How does a protein hold on to a surface that mixes oily rings with negative charge? The site in question, on a DUF4377 domain-containing protein from Winogradskyella, is mostly beta strand, with tyrosines and phenylalanines set among glutamates and aspartates. The rings offer nonpolar contact, while the acids are costly to strip of water unless they gain a polar partner.

Target sequence: MKALFIAIFVGFSLLQEPEVFTLEATFIEYEDETFYFEDKDEKQYAFSSQNEVSKNQFDLTKGDFANKKFKIKYVVETEMDDDDEEYEVFKIISLELLK

Starting binder, a nanobody (VHH): QVQLQESGGGLVQAGGSLRLSCAASGSLSGLLFMDWDRQAPGKQRELVATIYSTGRTDYADSVKGRFTISRDNAKNTVYLQMNSLKPEDTAVYYCNAVIVNRDALVENYWGQGTQVTVSS

Here is the predicted structure of the unmutated complex.
């Protein structure tokens, strides 16, 4: 029983691990529940949320982090809207302040 | 991947009304907001109205109280109701959708514009 249960948990665990993406960019603003960043090439990026870990590192809804450069780790998650259509949300999971 | 088509422009006398439509083809997944901009001949493009994915709206001072932006999610369509039109509202009106893609990049999609002409 335990060995079969362990095999099920391992397979289930692999299905739950999202791919982690990395970006270096400057924080611009939090506006309308969205975190905006800009990279060195002036490309804009938008994130919908911070997880608890990244908030404990740097809560971007508070303090004065505008124009600070970060190394950002984020995940892409799929959510459902009111019409049962899938959409993607971008969650910040780690922040490292860069010079 | 997203195409926008404006419609509803035309010639109208001062004091009249028009309703512009911006129909989107393709997915608006990741939409942050939609704008109406306008450009008169020889002038710079100016922002007229914004509707955010949260439903919040913003307007240029020159149109506040006269124009209303709204969205019909079921039809993937944004509207600009223009009341109390003035000759200075004469311009080509452009729809813009601002979307975040799978790389978290912010992308802009523009329609080709619809002409609004307000005669005195």
């Amino acid at each position: 029983m335990k060995a079969l249960f362990i095999a099920i948990f391992v397979g289930f665990s692999l299905l739950q691990e999202p791919e982690v993406f990395t970006l270096e960019a400057t924080f611009i603003e939090y506006e309308d529940e969205t975190f905006y960043f800009e990279d060195k090439d002036e490309k804009q990026y938008a994130f919908s949320s911070q997880n608890e870990v990244s908030k404990n590192q740097f809560d971007l809804t508070k303090g004065d982090f505008a124009n600070k450069k970060f190394k950002i780790k984020y995940v892409v998650e799929t959510e459902m809207d009111d019409d049962d259509e899938e959409y993607e949300v971008f969650k910040i999971i780690s922040l490292e302040l860069l010079k | 991947q997203v195409q926008l088509q404006e419609s509803g422009g035309g010639l109208v006398q001062a004091g009249g009304s028009l309703r512009l439509s911006c129909a989107a083809s393709g997915s608006l997944s990741g939409l942050l907001f939609m704008d109406w901009d306008r450009q008169a001949p020889g002038k710079q493009r100016e922002l007229v109205a914004t509707i955010y994915s949260t439903g919040r709206t913003d307007y240029a001072d020159s149109v506040k109280g006269r124009f209303t932006i709204s969205r019909d999610n079921a039809k993937n369509t944004v509207y600009l109701q223009m009341n109390s039109l003035k000759p200075e509202d004469t311009a080509v009106y452009y729809c813009n959708a601002v979307i975040v893609n799978r790389d978290a990049l912010v992308e802009n999609y523009w329609g080709q514009g619809t002409q609004v002409t307000v005669s005195s």

Numbering runs sequentially along each chain rather than by an antibody scheme, and CDR1 to CDR3 are the nanobody's binding loops. All structures and binding outcomes here are computed, and none has been measured. The starting design, which cannot be placed on the target with confidence, serves as the current lead until a variant beats it.

Q: Would A104P, in CDR3, tighten or loosen the grip on the target?

A: Tighten it greatly, by prediction. The binder now has a credible pose, with P104 nestled against the target's F47, Y74 and F90 and a backbone hydrogen bond to its A46. Proline's nonpolar ring suits aromatic neighbours, and its rigidity may hold the loop in shape. A104P is carried forward.

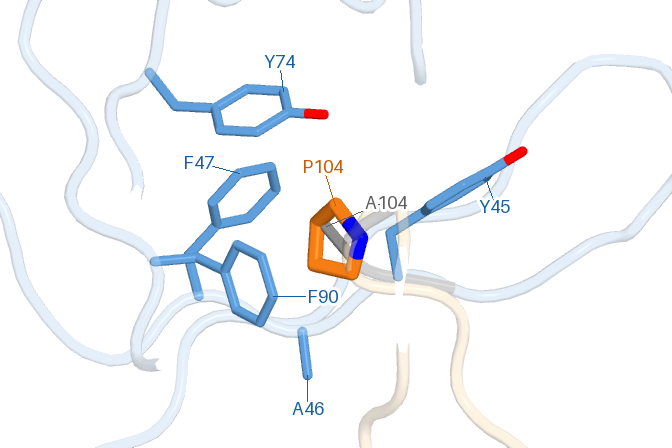
A104P beside the target's Y45, A46, F47, Y74 and F90, with the old side chain gray, the new one orange and target residues blue. The close-ups each come from a single predicted structure, whose polar contacts are dashed; the text follows the consensus of the predictions, so the two can differ.

Q: Does L105E, in CDR3, weaken the interaction between binder and target?

A: No, the predicted interaction is essentially unaffected. Glutamate lies against the target's K43 and Y45 as leucine did, presumably through its carbon stem. Elsewhere, the binder's S27 and S29 gain hydrogen bonds to the target's E85 and D81 respectively, and S29 meets Y87, while the binder's L32, V100 and V106 lose touch with A46. These changes may cancel. The current lead stays.

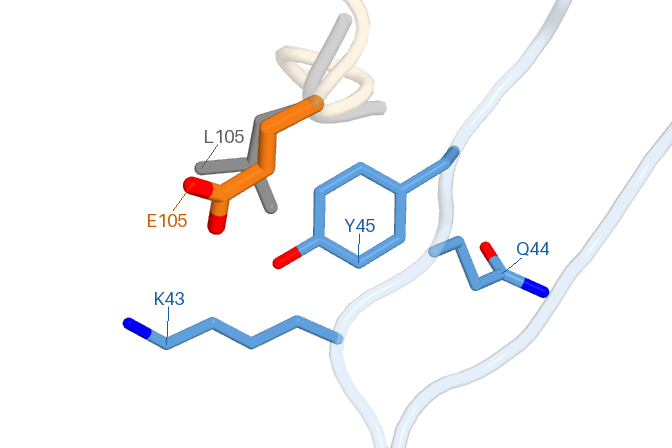
L105E with the target's K43, Q44 and Y45.

Q: A colleague thinks the variant with L32N in CDR1, T54R in CDR2 and P104K in CDR3 binds more poorly than the current lead. Is that true?

A: Yes, it is predicted to bind far more poorly, and no reliable pose emerges. In the lead, L32 rests on the target's Y36 and A46, T54 hydrogen bonds to D32, and P104 sits among the aromatics. Putting a flexible, charged lysine there is a plausible cause, but the three mutations cannot be separated.

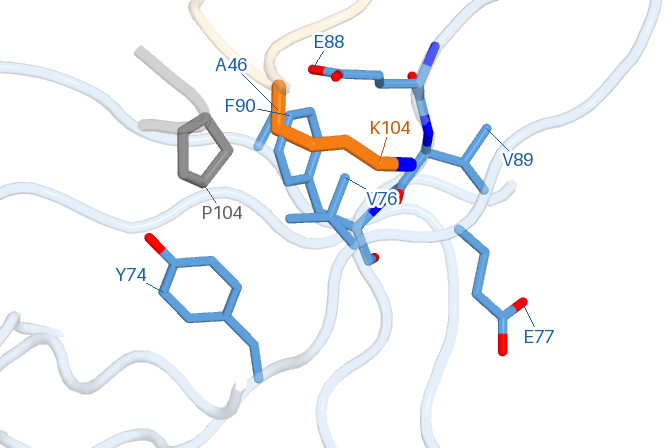
P104K, laid onto the earlier design's pose, with the target's A46, Y74, V76, E77, E88, V89 and F90.

Q: Does Y52V, in CDR2, weaken binding?

A: No, it strengthens predicted binding. Tyrosine touched the target's E31 and D32 and hydrogen bonded to E31, whereas valine touches only D32. The binder's T54 also loses its hydrogen bond to D32, and L32 its contact with A46. However, the binder's D58 no longer sits close to the target's E31, and relief of that repulsion may outweigh the losses. Y52V joins A104P in the current lead.

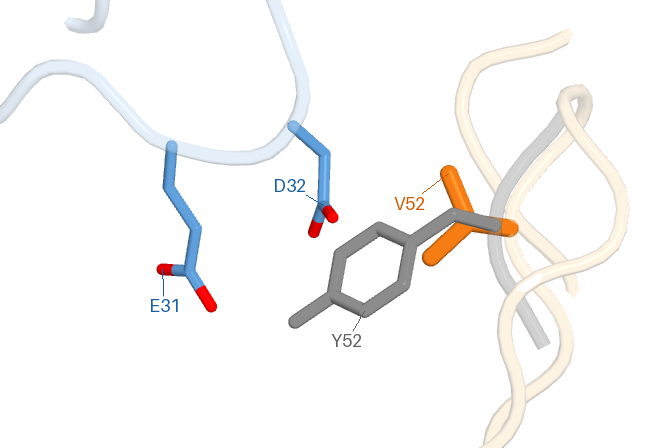
Y52V with the target's E31 and D32.

Q: Does R56S, in CDR2, help or harm binding?

A: It harms it in the model. Arginine forms salt bridges with the target's E31 and D32, while the short, neutral serine makes no lasting contact. This acidic patch appears to reward a positive charge with enough reach. R56 stays.

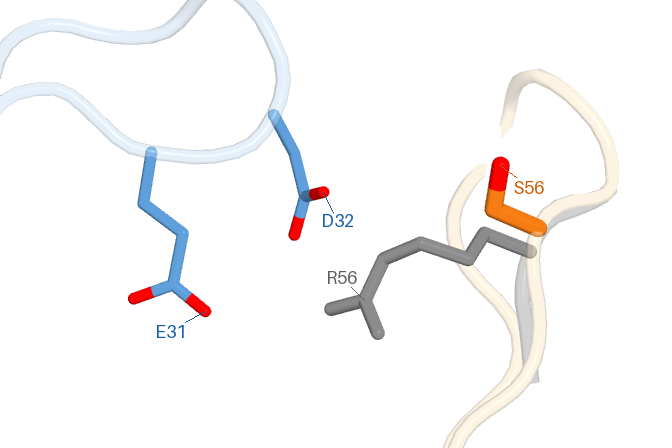
R56S with the target's E31 and D32.

Q: Say we put T54Y into CDR2, with V100S and R102S in CDR3. Gain, loss or no real change?

A: A large predicted loss, with the binder's placement now uncertain. In the lead, T54 has no stable contact, V100 leans on the target's F90, and R102 only grazes E88 and F90. Serine at 100 gives up nonpolar surface, which could matter, though either other mutation may contribute.

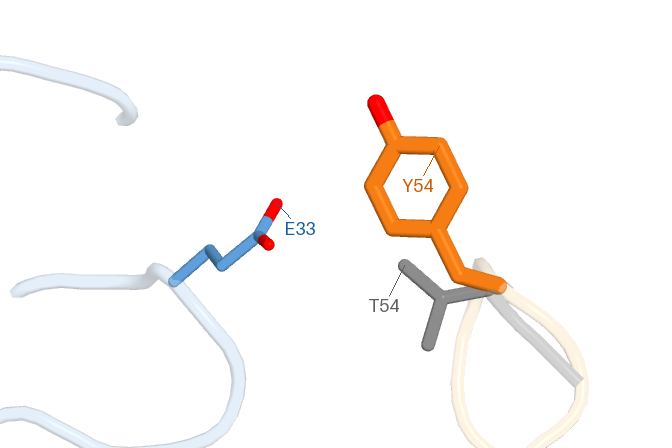
T54Y, laid onto the earlier design's pose, with the target's E33.

Q: Would R102Y alone, in CDR3, tighten or loosen the grip?

A: Loosen it sharply, by prediction, leaving no trustworthy pose. Arginine's faint contact with the target's E88 and F90 does not explain so large an effect. Its charge may complement the acidic surface from a distance, or tyrosine may disturb the loop.

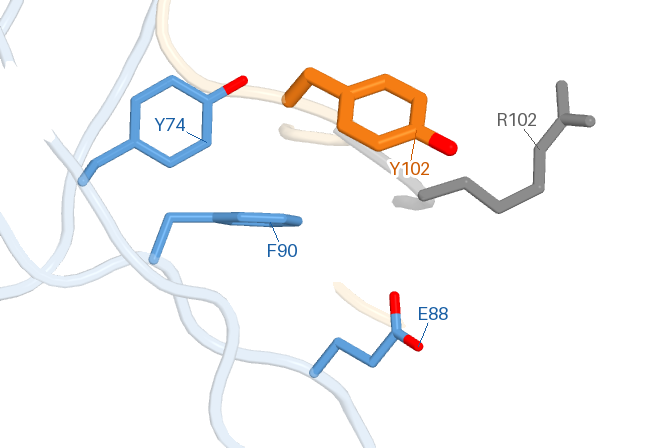
R102Y, laid onto the earlier design's pose, with the target's Y74, E88 and F90.

Q: Does L105G, in CDR3, weaken the interaction?

A: Yes, the computed interaction is much weaker, and the binder finds no settled position. Glycine has no side chain to replace leucine's contact with the target's K43 and Y45. It may also loosen the backbone between the binder's P104 and V106, which both hydrogen bond to the target's main chain.

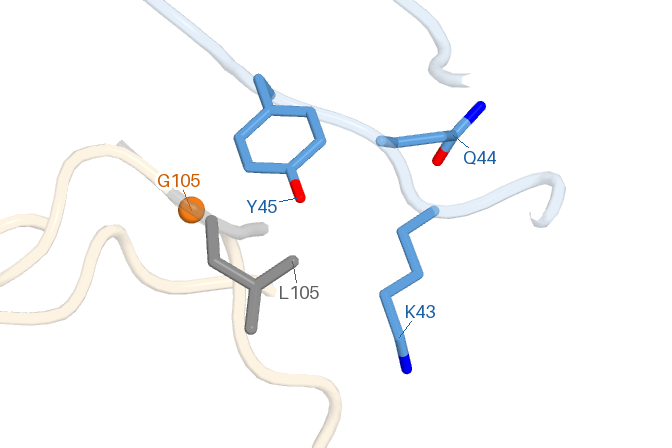
L105G, laid onto the earlier design's pose, with the target's K43, Q44 and Y45.

Q: Is my colleague right that the CDR3 variant with V100R, R102G and L105K binds more poorly than the current lead?

A: Yes, far more poorly in the prediction, with no dependable pose. Charged side chains replace the valine on the target's F90 and the leucine on K43 and Y45, and R102 goes as well. Lysine might be repelled by K43, but no mutation is isolated here.

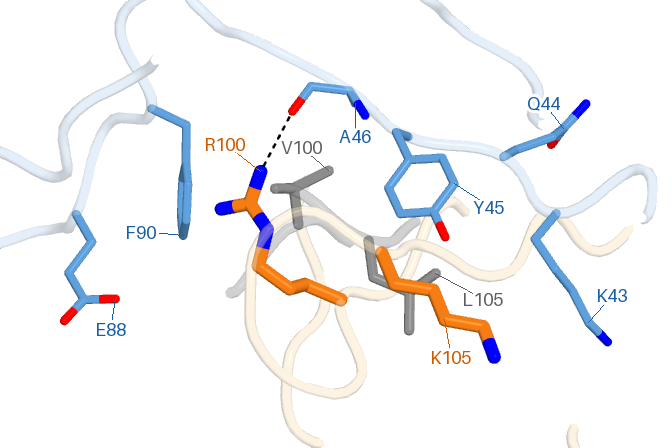
V100R and L105K with the target's K43, Q44, Y45, A46, E88 and F90.

Q: Do L32Y and F33Y in CDR1, together with R102N in CDR3, weaken binding?

A: Yes, predicted binding falls steeply and the pose becomes uncertain. The binder's L32 rested on the target's Y36, which F33 only brushed, and tyrosines may crowd that spot. The variant also removes R102, whose replacement by tyrosine was costly alone, so the CDR1 mutations need not be responsible.

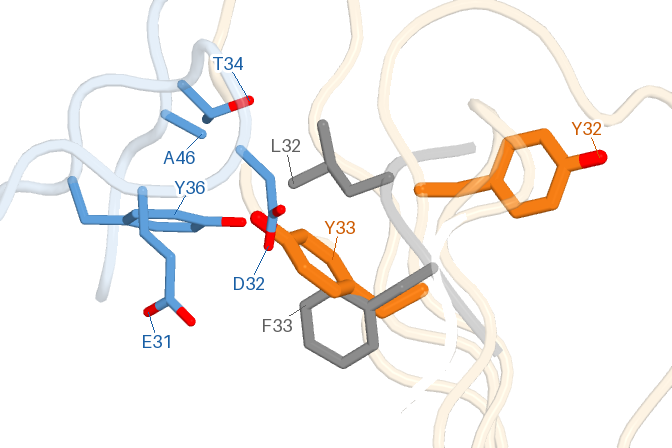
L32Y and F33Y, laid onto the earlier design's pose, with the target's E31, D32, T34, Y36 and A46.

Q: Does combining S29H in CDR1 with N101T and V106I in CDR3 help or harm binding?

A: It harms predicted binding badly, and no convincing pose remains. In the lead, S29 touches the target's Y87 and N101 skims E88 and F90. V106 lies along Q44, Y45 and A46, with a backbone hydrogen bond to Q44. Extra bulk at 29 or 106 could spoil a close fit, but the cause is unresolved.

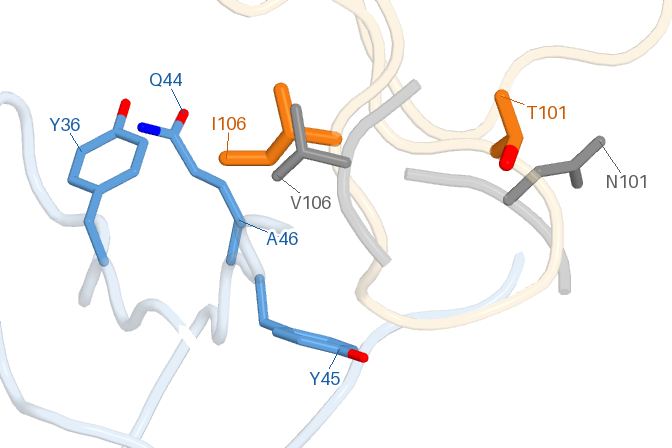
V106I and N101T with the target's Y36, Q44, Y45 and A46.

Q: Say we introduce S29R and F33L in CDR1, and L105Y in CDR3. Gain, loss or no real change?

A: A large computed loss. R29 trades serine's contact with the target's Y87 for a salt bridge to E85 and a hydrogen bond to the backbone of E86. L33 still only brushes Y36, and Y105 still meets K43 and Y45. Meanwhile the binder's R56 loses its salt bridge to E31. That loss or the bulk at 105 may contribute, and a new salt bridge evidently does not guarantee a better design.

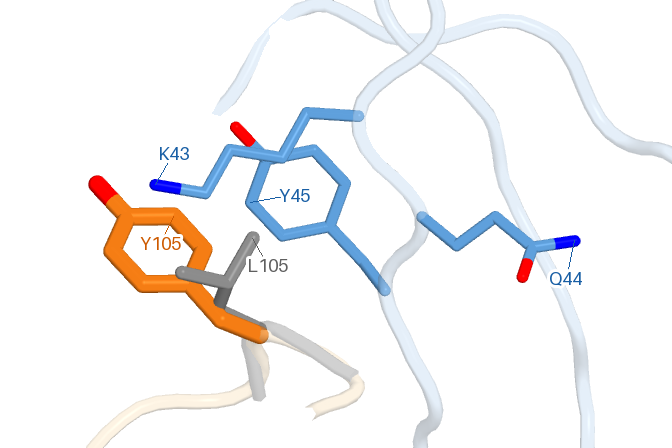
L105Y with the target's K43, Q44 and Y45.

Q: Would T54R in CDR2, with V100I and D103M in CDR3, tighten or loosen the grip?

A: Loosen it greatly in the model, which cannot place this variant reliably. T54 had no persistent contact, V100 rested on the target's F90, and D103 just grazed that ring. More nonpolar surface near F90 sounds attractive, but all three replacements are larger and may not fit. The contacts cannot say which matters.

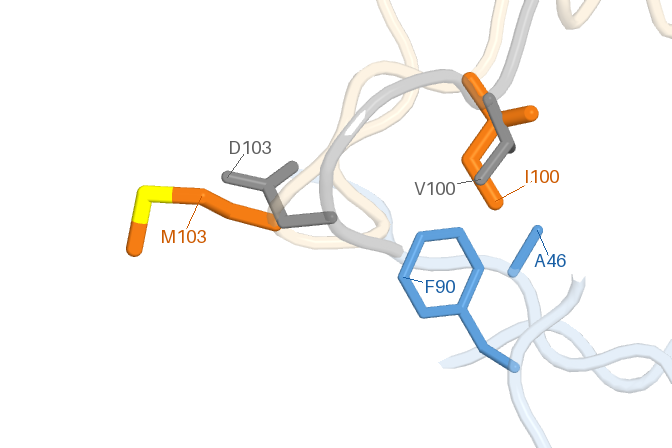
V100I and D103M with the target's A46 and F90.

Q: Do F33K in CDR1, S53T in CDR2 and L105E in CDR3 together weaken the interaction?

A: No, the predicted interaction tightens. K33 gives up phenylalanine's glancing contact with the target's Y36, position 53 has no regular contact before or after, and E105 keeps leucine's place on K43 and Y45. These contacts do not explain the gain. Lysine may suit the target's overall negative charge, but no mutation can take the credit, and L105E alone made little difference in an earlier lead. All three are carried forward.

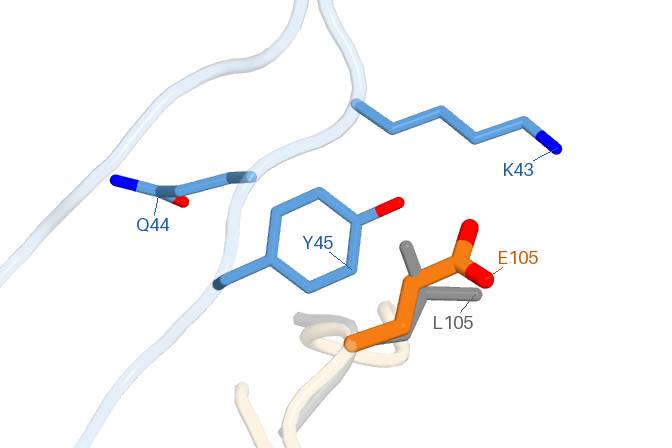
L105E with the target's K43, Q44 and Y45.

Q: My colleague expects the P104Y variant, changed in CDR3, to bind more poorly than the current lead. Do you agree?

A: Yes, it is predicted to be far poorer and has no credible pose. Proline fits against the target's Y45, F47, Y74 and F90, with its backbone bonded to A46. Tyrosine is probably too large for this niche, and it lacks proline's restraint on the loop.

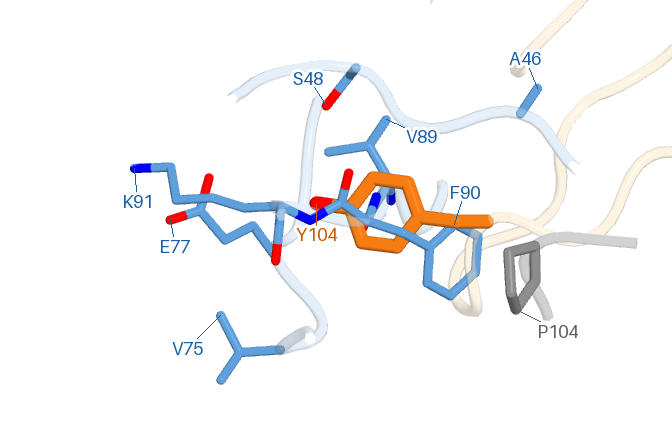
P104Y, laid onto the earlier design's pose, with the target's A46, S48, V75, E77, V89, F90 and K91.

Q: Does E105W, in CDR3, weaken binding?

A: Yes, predicted binding is much weaker. Tryptophan touches the target's K43 and Y45 just as glutamate does, so the contacts offer no explanation. Since leucine and glutamate are tolerated while glycine and tryptophan are not, the position seems to prefer a medium-sized side chain.

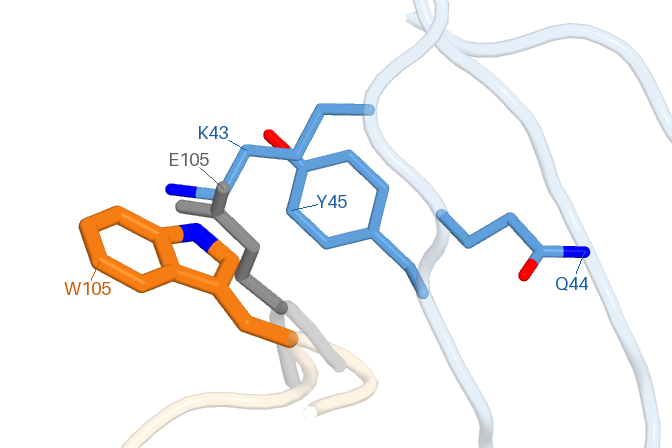
E105W with the target's K43, Q44 and Y45.

The best design overall carries F33K, Y52V, S53T, A104P and L105E. It is predicted to bind far better than the start, though confidence in its modelled interface is only moderate.

Final sequence: QVQLQESGGGLVQAGGSLRLSCAASGSLSGLLKMDWDRQAPGKQRELVATIVTTGRTDYADSVKGRFTISRDNAKNTVYLQMNSLKPEDTAVYYCNAVIVNRDPEVENYWGQGTQVTVSS

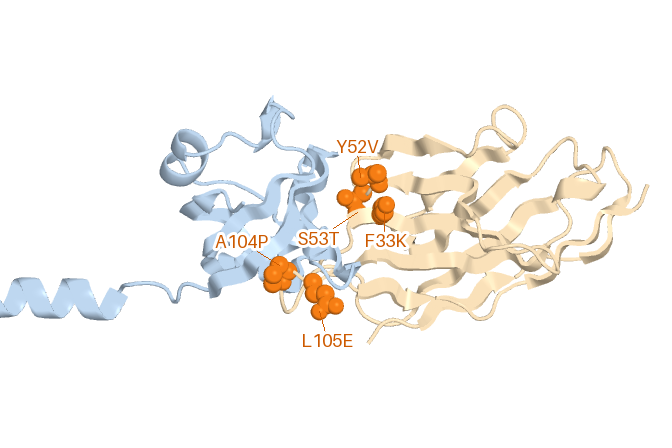
The whole final complex, with the target pale blue, the binder pale orange and side chains that differ from the start as orange spheres.

What does this target want from a binder? The predictions favor a CDR3 lying along the target's Q44 to A46, held by backbone hydrogen bonds from positions 104 and 106. They favor compact, rigid proline at 104 among Y45, F47, Y74 and F90, and medium-sized leucine or glutamate at 105 against K43 and Y45. In CDR2 they favor arginine at 56 to pair with E31 and D32, and valine over tyrosine at 52, perhaps because the binder's D58 then stays clear of E31.

Supporting contacts come from the binder's V100 on F90, V106 along the strand, L32 on Y36, N101 on Y87 and the backbone of E88, and S29 on Y87 with hydrogen bonds to D81 and E85. These positions were changed only in combination, so their individual needs are less certain.

The predictions argue against tyrosine at 104, glycine or tryptophan at 105, and giving up the charge at 56. They also favor keeping R102, since every variant that replaces it fares far worse, however little it touches the target.